# Designing a minibinder for a Cicadellinae SHSP domain-containing protein

Target sequence: MITRPELSHMASPSSNSSSSFVIDKDGLKLTLDVQQYRPEDLTVRVVDDFIIVEGKHEERSNTGGYVSLQFTRQFKIPTDIDREALKSHLSSDGILQIEAPKLQKLSPSEGRTIPITQTNRPALKKAE

Starting binder, 63 residues: QNPSYYYTIDKYRVVIEENGKPYQVDFVREGNLPIRPIVPPDVTREQFERALRIFRERYGNLQ

The two are predicted to dock like this:
Amino acid sequence: MITRPELSHMASPSSNSSSSFVIDKDGLKLTLDVQQYRPEDLTVRVVDDFIIVEGKHEERSNTGGYVSLQFTRQFKIPTDIDREALKSHLSSDGILQIEAPKLQKLSPSEGRTIPITQTNRPALKKAE
Amino acid sequence: QNPSYYYTIDKYRVVIEENGKPYQVDFVREGNLPIRPIVPPDVTREQFERALRIFRERYGNLQ
């Protein structure tokens, strides 16, 4: 007898086109719709030349199995971006926004974990 | 033509525990290519089909 795991999750895979990655004269701006994940389920790291965004969600079945849904997205940081100035913000409606300015001079810092700041306000414009 | 500044890989992992032993199947999407399974060699056809059903149930939700 095949037993289906009982899964209650609101996350859908972020394989649609709800993300954007823009490089312009002001710098880098990365926007991801992660509304299905709680803030504690998300991680943003910088490794080498990449921004790595990960989300994890696990649910147990009544029969002893579990399903783990996770995503990983990697975004290459152009060499003219000041990666020591990366900032991350998570809106209340689940929009993760990562920004950094253009590099203006040599930087002294090593790699670091950047914080995720919860703004407690939506990122999307309201329809009027 | 502008060079790409990003490369996206989506990886979804289904882990199922059967008779006290877990097995896993990964599903990978690179950019806009079709989703492709990654099946360990010790996963049987029956196990893969179960993992695929669970994945489609979760991934195919367009809500």
């Amino acid at each position: 007898m095949i037993t289906r795991p009982e899964l209650s999750h609101m996350a859908s895979p972020s394989s649609n086109s709800s993300s954007s990655f823009v490089i312009d004269k002001d710098g880098l701006k990365l926007t991801l719709d992660v509304q299905q994940y709680r803030p504690e389920d998300l991680t943003v790291r910088v490794v080498d030349d990449f921004i790595i965004v990960e989300g994890k969600h696990e649910e147990r079945s009544n029969t002893g199995g579990y399903v783990s849904l996770q995503f990983t997205r990697q975004f290459k940081i152009p060499t003219d971006i000041d990666r020591e100035a990366l900032k991350s913000h998570l809106s209340s409606d689940g929009i993760l926004q990562i920004e950094a300015p253009k590099l203006q001079k040599l930087s002294p810092s090593e790699g670091r974990t950047i914080p995720i700041t919860q703004t407690n306000r939506p990122a999307l414009k309201k329809a009027e | 033509q502008n060079p790409s500044y990003y490369y996206t890989i989506d990886k979804y992992r289904v882990v199922i525990e059967e008779n006290g032993k877990p097995y896993q199947v990964d599903f990978v999407r690179e950019g806009n290519l079709p989703i492709r399974p990654i099946v360990p060699p010790d996963v049987t056809r029956e196990q893969f089909e179960r993992a695929l059903r669970i994945f489609r149930e979760r991934y195919g939700n367009l809500q």

Every structure and binding outcome here is a computed prediction, not a measurement.

## Step 1

The predicted effect of the binder swaps Ile9Trp, Ile54Ala and Arg58Glu is that binding gets neither stronger nor weaker. On the binder's first strand, Trp9 gains a backbone hydrogen bond to target Gln74. In its helix, Glu58 still rests against target Leu69 and hydrogen-bonds to target His57, but the small Ala54 only grazes target Val67. The pose shifts, and gains may offset losses. The starting design remains the running best.

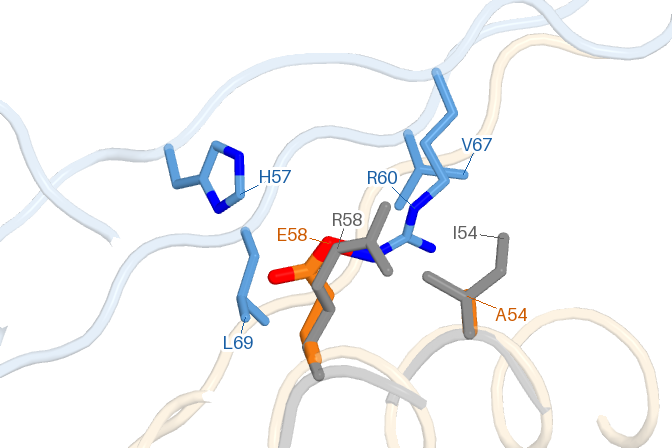
Arg58Glu and Ile54Ala near target His57, Val67 and Leu69, with the old binder laid onto the new pose, old side chains gray, new ones orange and target residues blue. The close-ups each come from a single predicted structure, whose polar contacts are dashed; some don't hold up in repeat predictions, and the text doesn't count them.

## Step 2

Together, Tyr6Pro, Tyr7Gly and Glu49Gln appear beneficial to predicted binding. Pro6, in the loop before the first strand, gives up tyrosine's packing on target Phe21, while Gly7 and the helix's Gln49 only brush the target. The pose shifts, and binder Arg58 gains a hydrogen bond involving the backbone with target Gln36. The gain may come from this reseating. The variant becomes the running best.

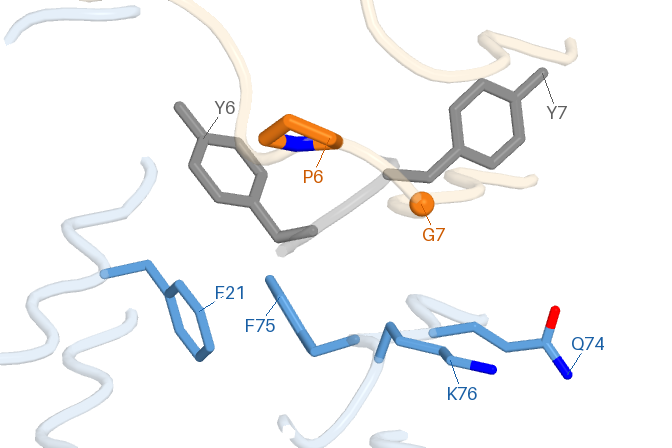
Tyr6Pro and Tyr7Gly near target Phe21, Gln74, Phe75 and Lys76.

## Step 3

The Arg13His, Pro37Tyr and Tyr59Lys variant is predicted to be less able to bind. His13 keeps the first strand's contacts with target Gln70, and Tyr37, on the third strand, extends proline's contact with target Leu7 to target Ser8 and Ala11. In the helix, Lys59 loses the hydrogen bond to target Tyr37, possibly outweighing those additions. The running best stands.

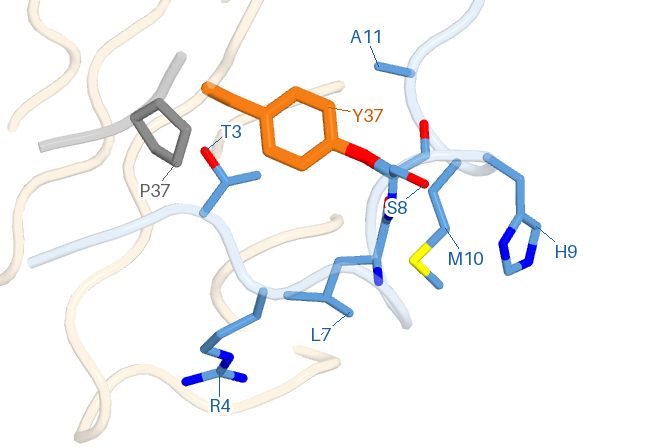
Pro37Tyr beside target Leu7, Ser8 and Ala11.

## Step 4

With Arg13Leu and Gly60Asn, binding is predicted to get weaker. Leu13 meets target Gln70 as arginine does, and helix position 60 has no steady contact either way. The cost may be indirect, since binder Arg58 and Tyr59 lose their hydrogen bonds to target Gln36 and Tyr37. Neither swap is kept.

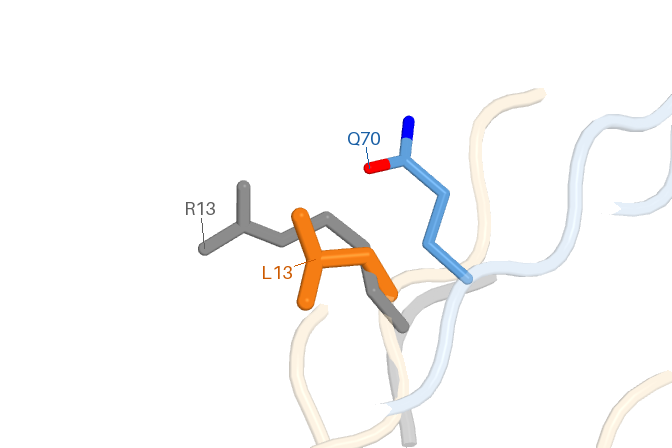
Arg13Leu beside target Gln70.

## Step 5

Tyr12Leu, Glu18Asp and Arg58Trp appear detrimental to modelled binding. The binder adopts a different pose, with Leu12 against target Val67 and Leu69 instead of target Phe71. Trp58 packs on target Glu59 but, lacking a charge, cannot keep arginine's salt bridge to it. Loop position 18 stays clear of the target. The running best is unchanged.

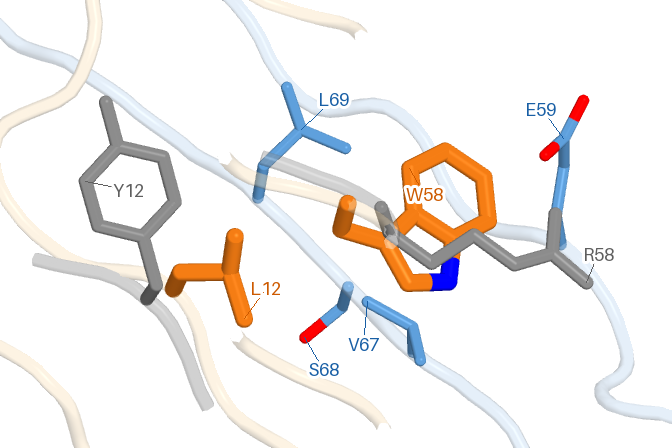
Arg58Trp and Tyr12Leu near target Glu59, Val67 and Leu69, with the old binder laid onto the new pose.

## Step 6

Arg13Tyr, Ile16Pro and Phe55Arg are predicted to leave the binder far less able to bind. No reliable pose emerges, so explanations are tentative. Proline lacks the backbone NH used in strand pairing and may distort the first strand, while Arg55 puts a charge where the helix's phenylalanine meets hydrophobic target Met10. All three are dropped.

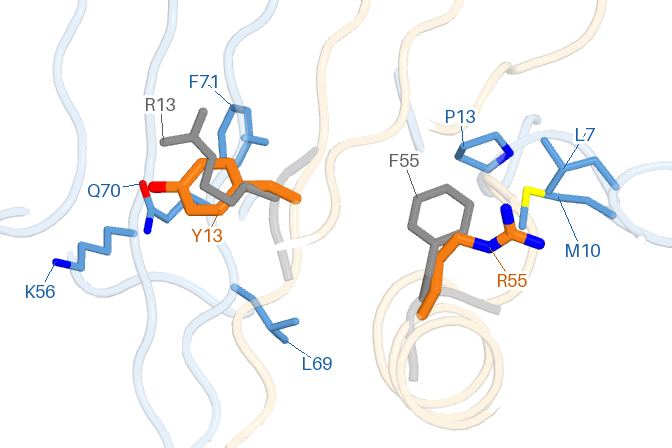
Arg13Tyr and Phe55Arg near target Met10, Gln70 and Phe71, with the variant laid onto the earlier pose.

## Step 7

The predicted effect of Thr8Ser, Arg56Lys and Arg58Phe is that binding weakens. In a shifted pose, Ser8 only skims target Phe75, and the helix's Lys56 loses a faint contact with target His9. Phe58 retains contact with target Gln36 and Leu69 but forfeits the salt bridge to target Glu59, a plausible cost. The running best holds.

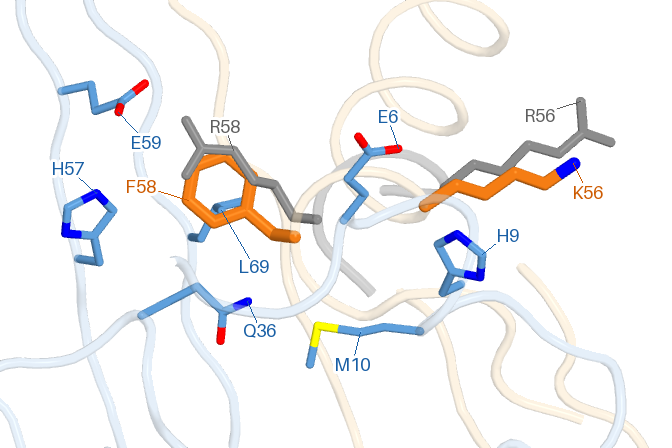
Arg58Phe and Arg56Lys near target His9, Gln36, Glu59 and Leu69.

## Step 8

Gln1Arg, Ile16Leu and Gln49Arg appear unfavorable for predicted binding. Position 1, at the binder's tip, makes only glancing contact before and after. Leu16 now packs on target Val67, and Arg49 forms a salt bridge with target Glu6. These look like gains, so the contacts do not explain the result. The swaps are discarded.

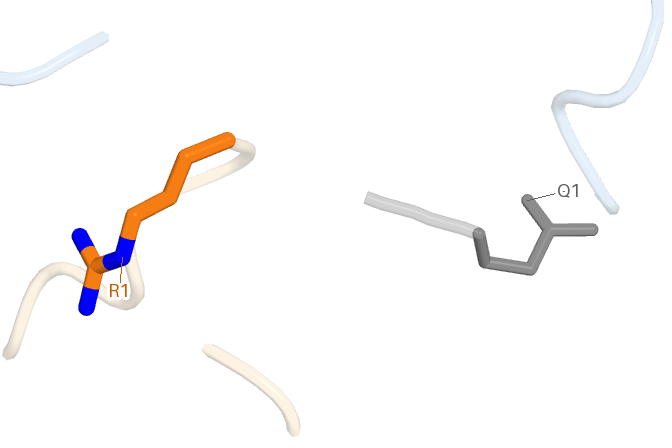
Gln1Arg, with the old binder laid onto the new pose and no target residue close enough to draw.

## Step 9

The Tyr5Gln and Ile16Trp variant is expected to bind less well. In the opening loop, Tyr5 lies against target Phe21, Ile23, Phe75 and Lys76, whereas polar Gln5 scarcely reaches this largely hydrophobic patch. Bulky Trp16 adds no packing, and neighboring binder Glu17 loses its backbone hydrogen bond to target Tyr66. Either loss could matter. The running best stays.

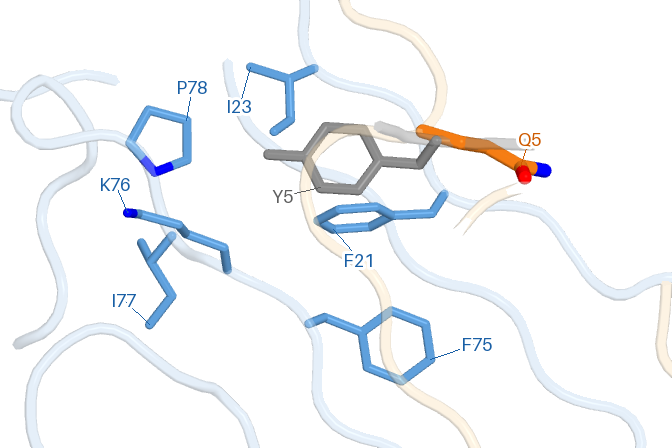
Tyr5Gln near target Phe21, Ile23, Phe75 and Lys76.

## Step 10

With Gly7His, Arg13Gln and Tyr59Asn, binding is predicted to weaken. His7 merely brushes target Gln74. Gln13 keeps its backbone bond to target Gln70 but stops packing on it, and Asn59 loses the hydrogen bond to target Tyr37, perhaps being too short. None is carried forward.

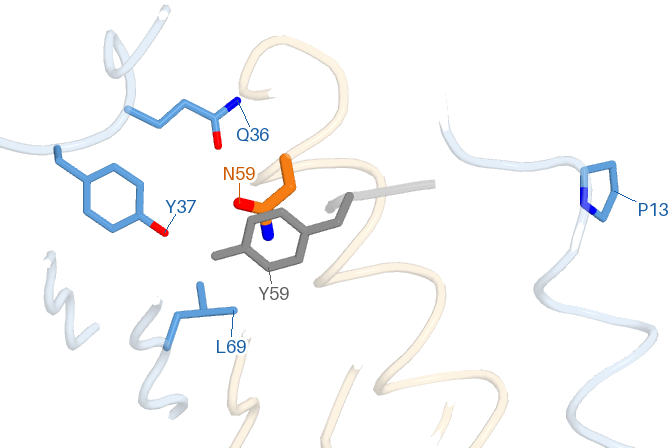
Tyr59Asn near target Gln36, Tyr37 and Leu69.

## Step 11

Gly7Glu, Arg29Trp and Phe55Leu appear inconsequential for computed binding. On the second strand, Trp29 removes a positive charge near target Arg73 and lies along target residues 11 to 13. Leu55 keeps hydrophobic contact with target Met10, and Glu7 makes little contact. As the pose shifts, binder Tyr5 and Val15 lose packing on target Phe21 and Ser68, which may cancel any benefit. The running best is retained.

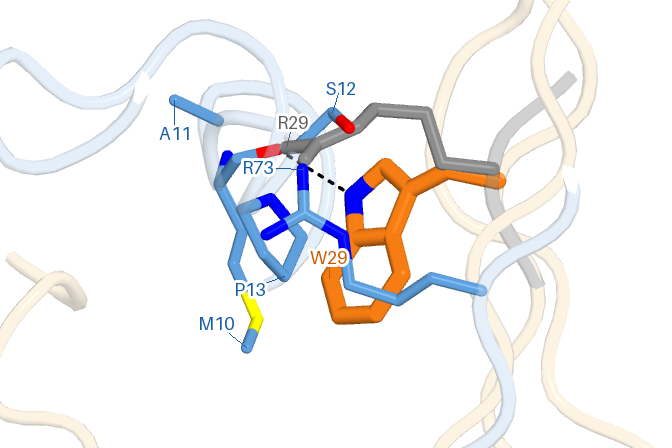
Arg29Trp near target Met10, Ala11, Ser12, Pro13 and Arg73.

## Step 12

The Tyr12Ile, Ile16Trp and Glu17Ser variant is predicted to be less able to bind, and its placement is uncertain. All three swaps fall on the first strand. They replace the ring that meets target Phe71, shorten the side chain resting on target Tyr66 and add bulk at 16, any of which might unsettle the strand. They are not adopted.

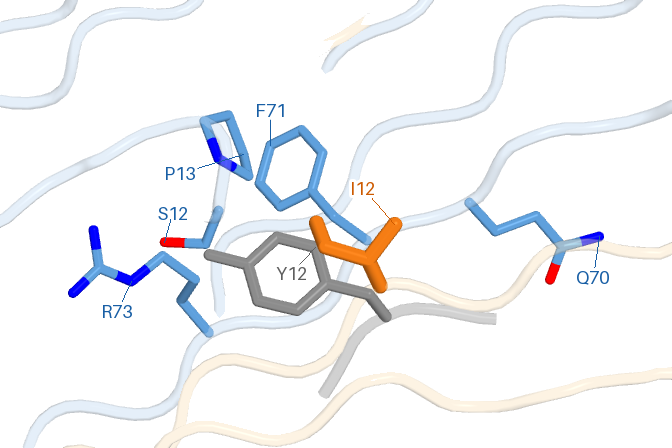
Tyr12Ile near target Gln70, Phe71 and Arg73.

## Step 13

The expected effect of Tyr5Val, Asp10Ser and Arg45His is little change in binding. Val5 keeps only target Phe21 from tyrosine's broad patch. On the first strand, Ser10 trades a salt bridge with target Arg73 for a hydrogen bond, and the helix's His45 loses a salt bridge to target Glu6. These contacts therefore seem dispensable in the shifted pose. The running best is unchanged.

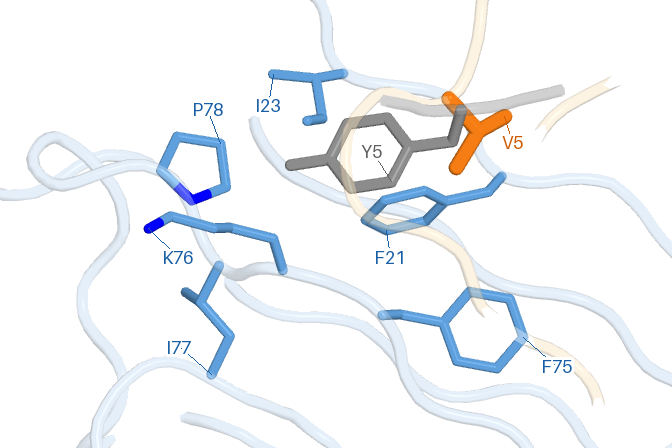
Tyr5Val near target Phe21, Ile23, Phe75 and Lys76.

## Step 14

Thr8Ser, Val14Ile and Ile16Val, all on the first strand, appear to improve predicted binding. Ser8 packs on target Phe75 as threonine does, Ile14 sits more loosely against target Leu69, and Val16 only grazes target Tyr66. The contacts offer no clear reason, and Thr8Ser also features in the step 7 variant, which is predicted to bind less well. The new variant becomes the running best.

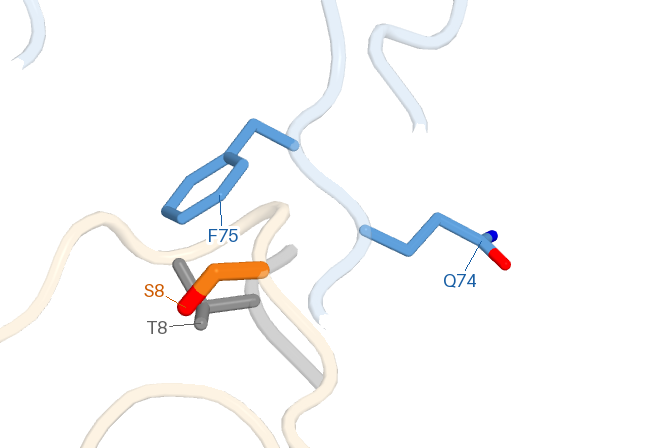
Thr8Ser beside target Gln74 and Phe75.

## Step 15

Ser8Trp, Asp10Tyr and Leu62His are expected to leave the binder much less able to bind. Trp8 reaches target Phe21 as well as Phe75. Tyr10 hydrogen-bonds to target Ser19 but loses the salt bridge to target Arg73, and His62, at the helix end, leaves target Ser17. Since step 13 tolerates losing that bridge, two large rings crowding one face of the strand may be the greater problem. The running best stands.

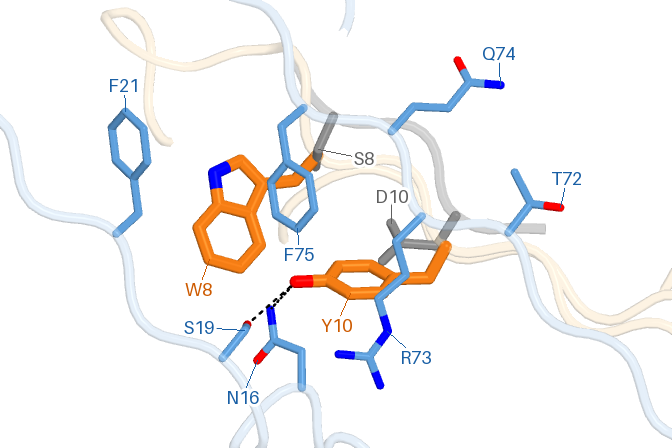
Asp10Tyr and Ser8Trp near target Ser19, Phe21, Arg73 and Phe75.

## Step 16

With Lys11Ser, Glu17Thr and Arg58Tyr, modelled binding gets weaker. Strand positions 11 and 17 keep their backbone bonds to target Thr72 and Tyr66, but Thr17 no longer packs on that tyrosine. Tyr58 loses contact with target Gln36 and offers target Glu59 a hydrogen bond in place of a salt bridge, probably a poorer match. The swaps are dropped.

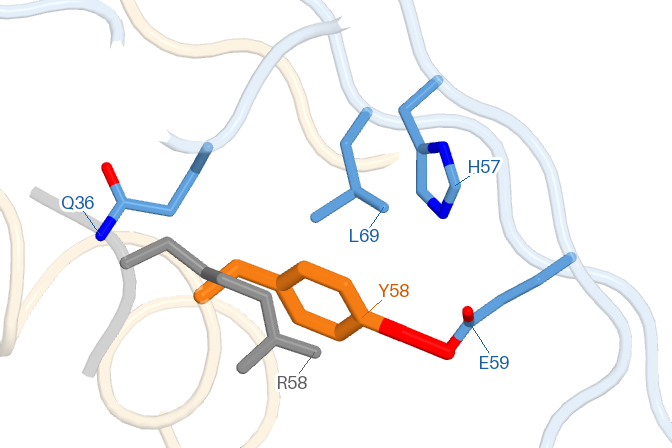
Arg58Tyr near target Gln36, His57, Glu59 and Leu69.

## Step 17

Gly7Tyr and Lys11Asn appear beneficial to predicted binding. Both keep their backbone bonds, to target Lys76 and Thr72 respectively. The restored Tyr7 also packs on target Lys76, whose long aliphatic stem suits an aromatic ring, and binder Arg56 settles against target Met10. This added packing may explain the gain, though neither swap is tested alone. The variant becomes the running best.

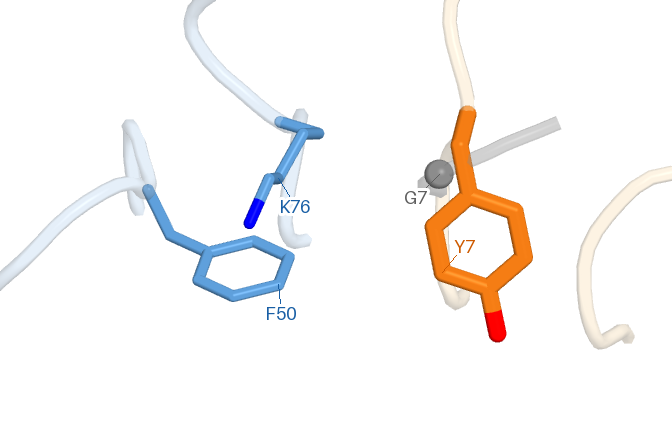
Gly7Tyr near target Phe50 and Lys76.

## Step 18

The Pro6Val and Ile9His variant is predicted to bind less well. Pro6 by now packs on target Phe21 and Ile23, and Val6 keeps both while adding target Lys76. His9 preserves the backbone bond to target Gln74. The pose shifts and binder Arg56 leaves target Met10, but the cause remains unclear. The running best holds.

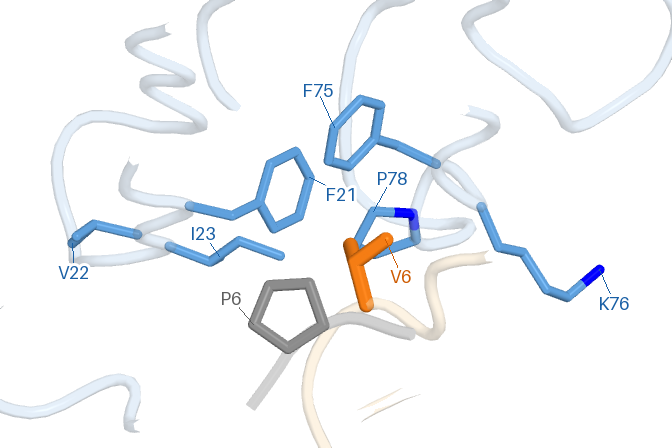
Pro6Val near target Phe21, Ile23 and Lys76.

## Step 19

With Arg13Tyr, Val16Ala and Tyr59His, binding is predicted to get far weaker. The model cannot place this variant with confidence. It replaces the tyrosine that hydrogen-bonds to target Tyr37 and alters two first-strand positions, with alanine less suited to a strand than valine. Each may contribute, and none is kept.

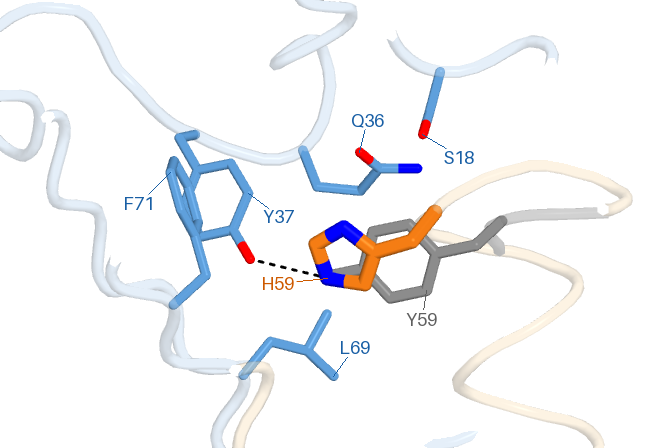
Tyr59His near target Gln36, Tyr37, Leu69 and Phe71.

## The overall best design

The design from step 17 is the overall best, with a confidently modelled interface and far better predicted binding than the start. It carries Tyr6Pro, Thr8Ser, Lys11Asn, Val14Ile, Ile16Val and Glu49Gln.

Final sequence: QNPSYPYSIDNYRIVVEENGKPYQVDFVREGNLPIRPIVPPDVTREQFQRALRIFRERYGNLQ

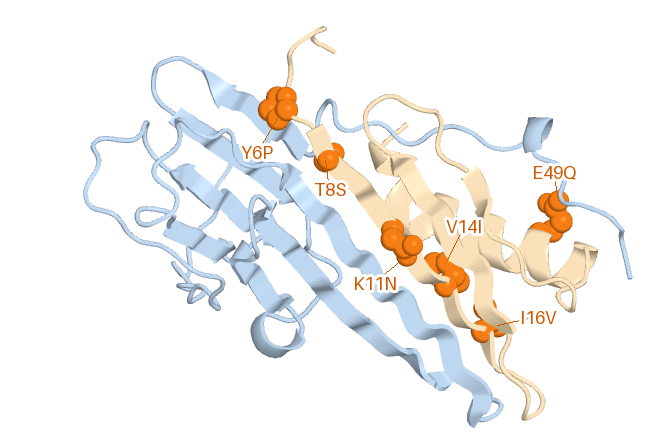
The whole final complex, with the target pale blue, the binder pale orange and side chains that differ from the start as orange spheres.

## What this target wants

The predictions favor a binder strand paired along the target's strand. Binder positions 7, 9, 11, 13, 15 and 17 make backbone hydrogen bonds to target Lys76, Gln74, Thr72, Gln70, Ser68 and Tyr66, in that order. Around this pairing, the favored side chains are a compact, nonpolar Pro6 on target Phe21 and Ile23, aromatic Tyr7 on target Lys76, small Ser8 on target Phe75 and aromatic Tyr12 on target Phe71. Acidic Asp10 complements target Arg73, though serine seems tolerated, and binder Val15 and Glu17 rest on target Tyr66.

The binder's helix supplies a second contact surface. Leu52 and Arg56 meet target Met10, Ile54 meets target Val67, positively charged Arg58 pairs with target Glu59, and Tyr59 hydrogen-bonds to target Tyr37. Nearby, binder Pro37 packs on target Leu7.

The predictions disfavor variants that replace binder Tyr12, Arg13, Glu17 or Tyr59, put large rings at both 8 and 10, or put proline or tryptophan at 16. Aromatics at 58 also fare poorly, although glutamate is tolerated there in the starting design. Every swap is tested alongside others, so these preferences are inferences, and extra contacts alone do not ensure better predicted binding.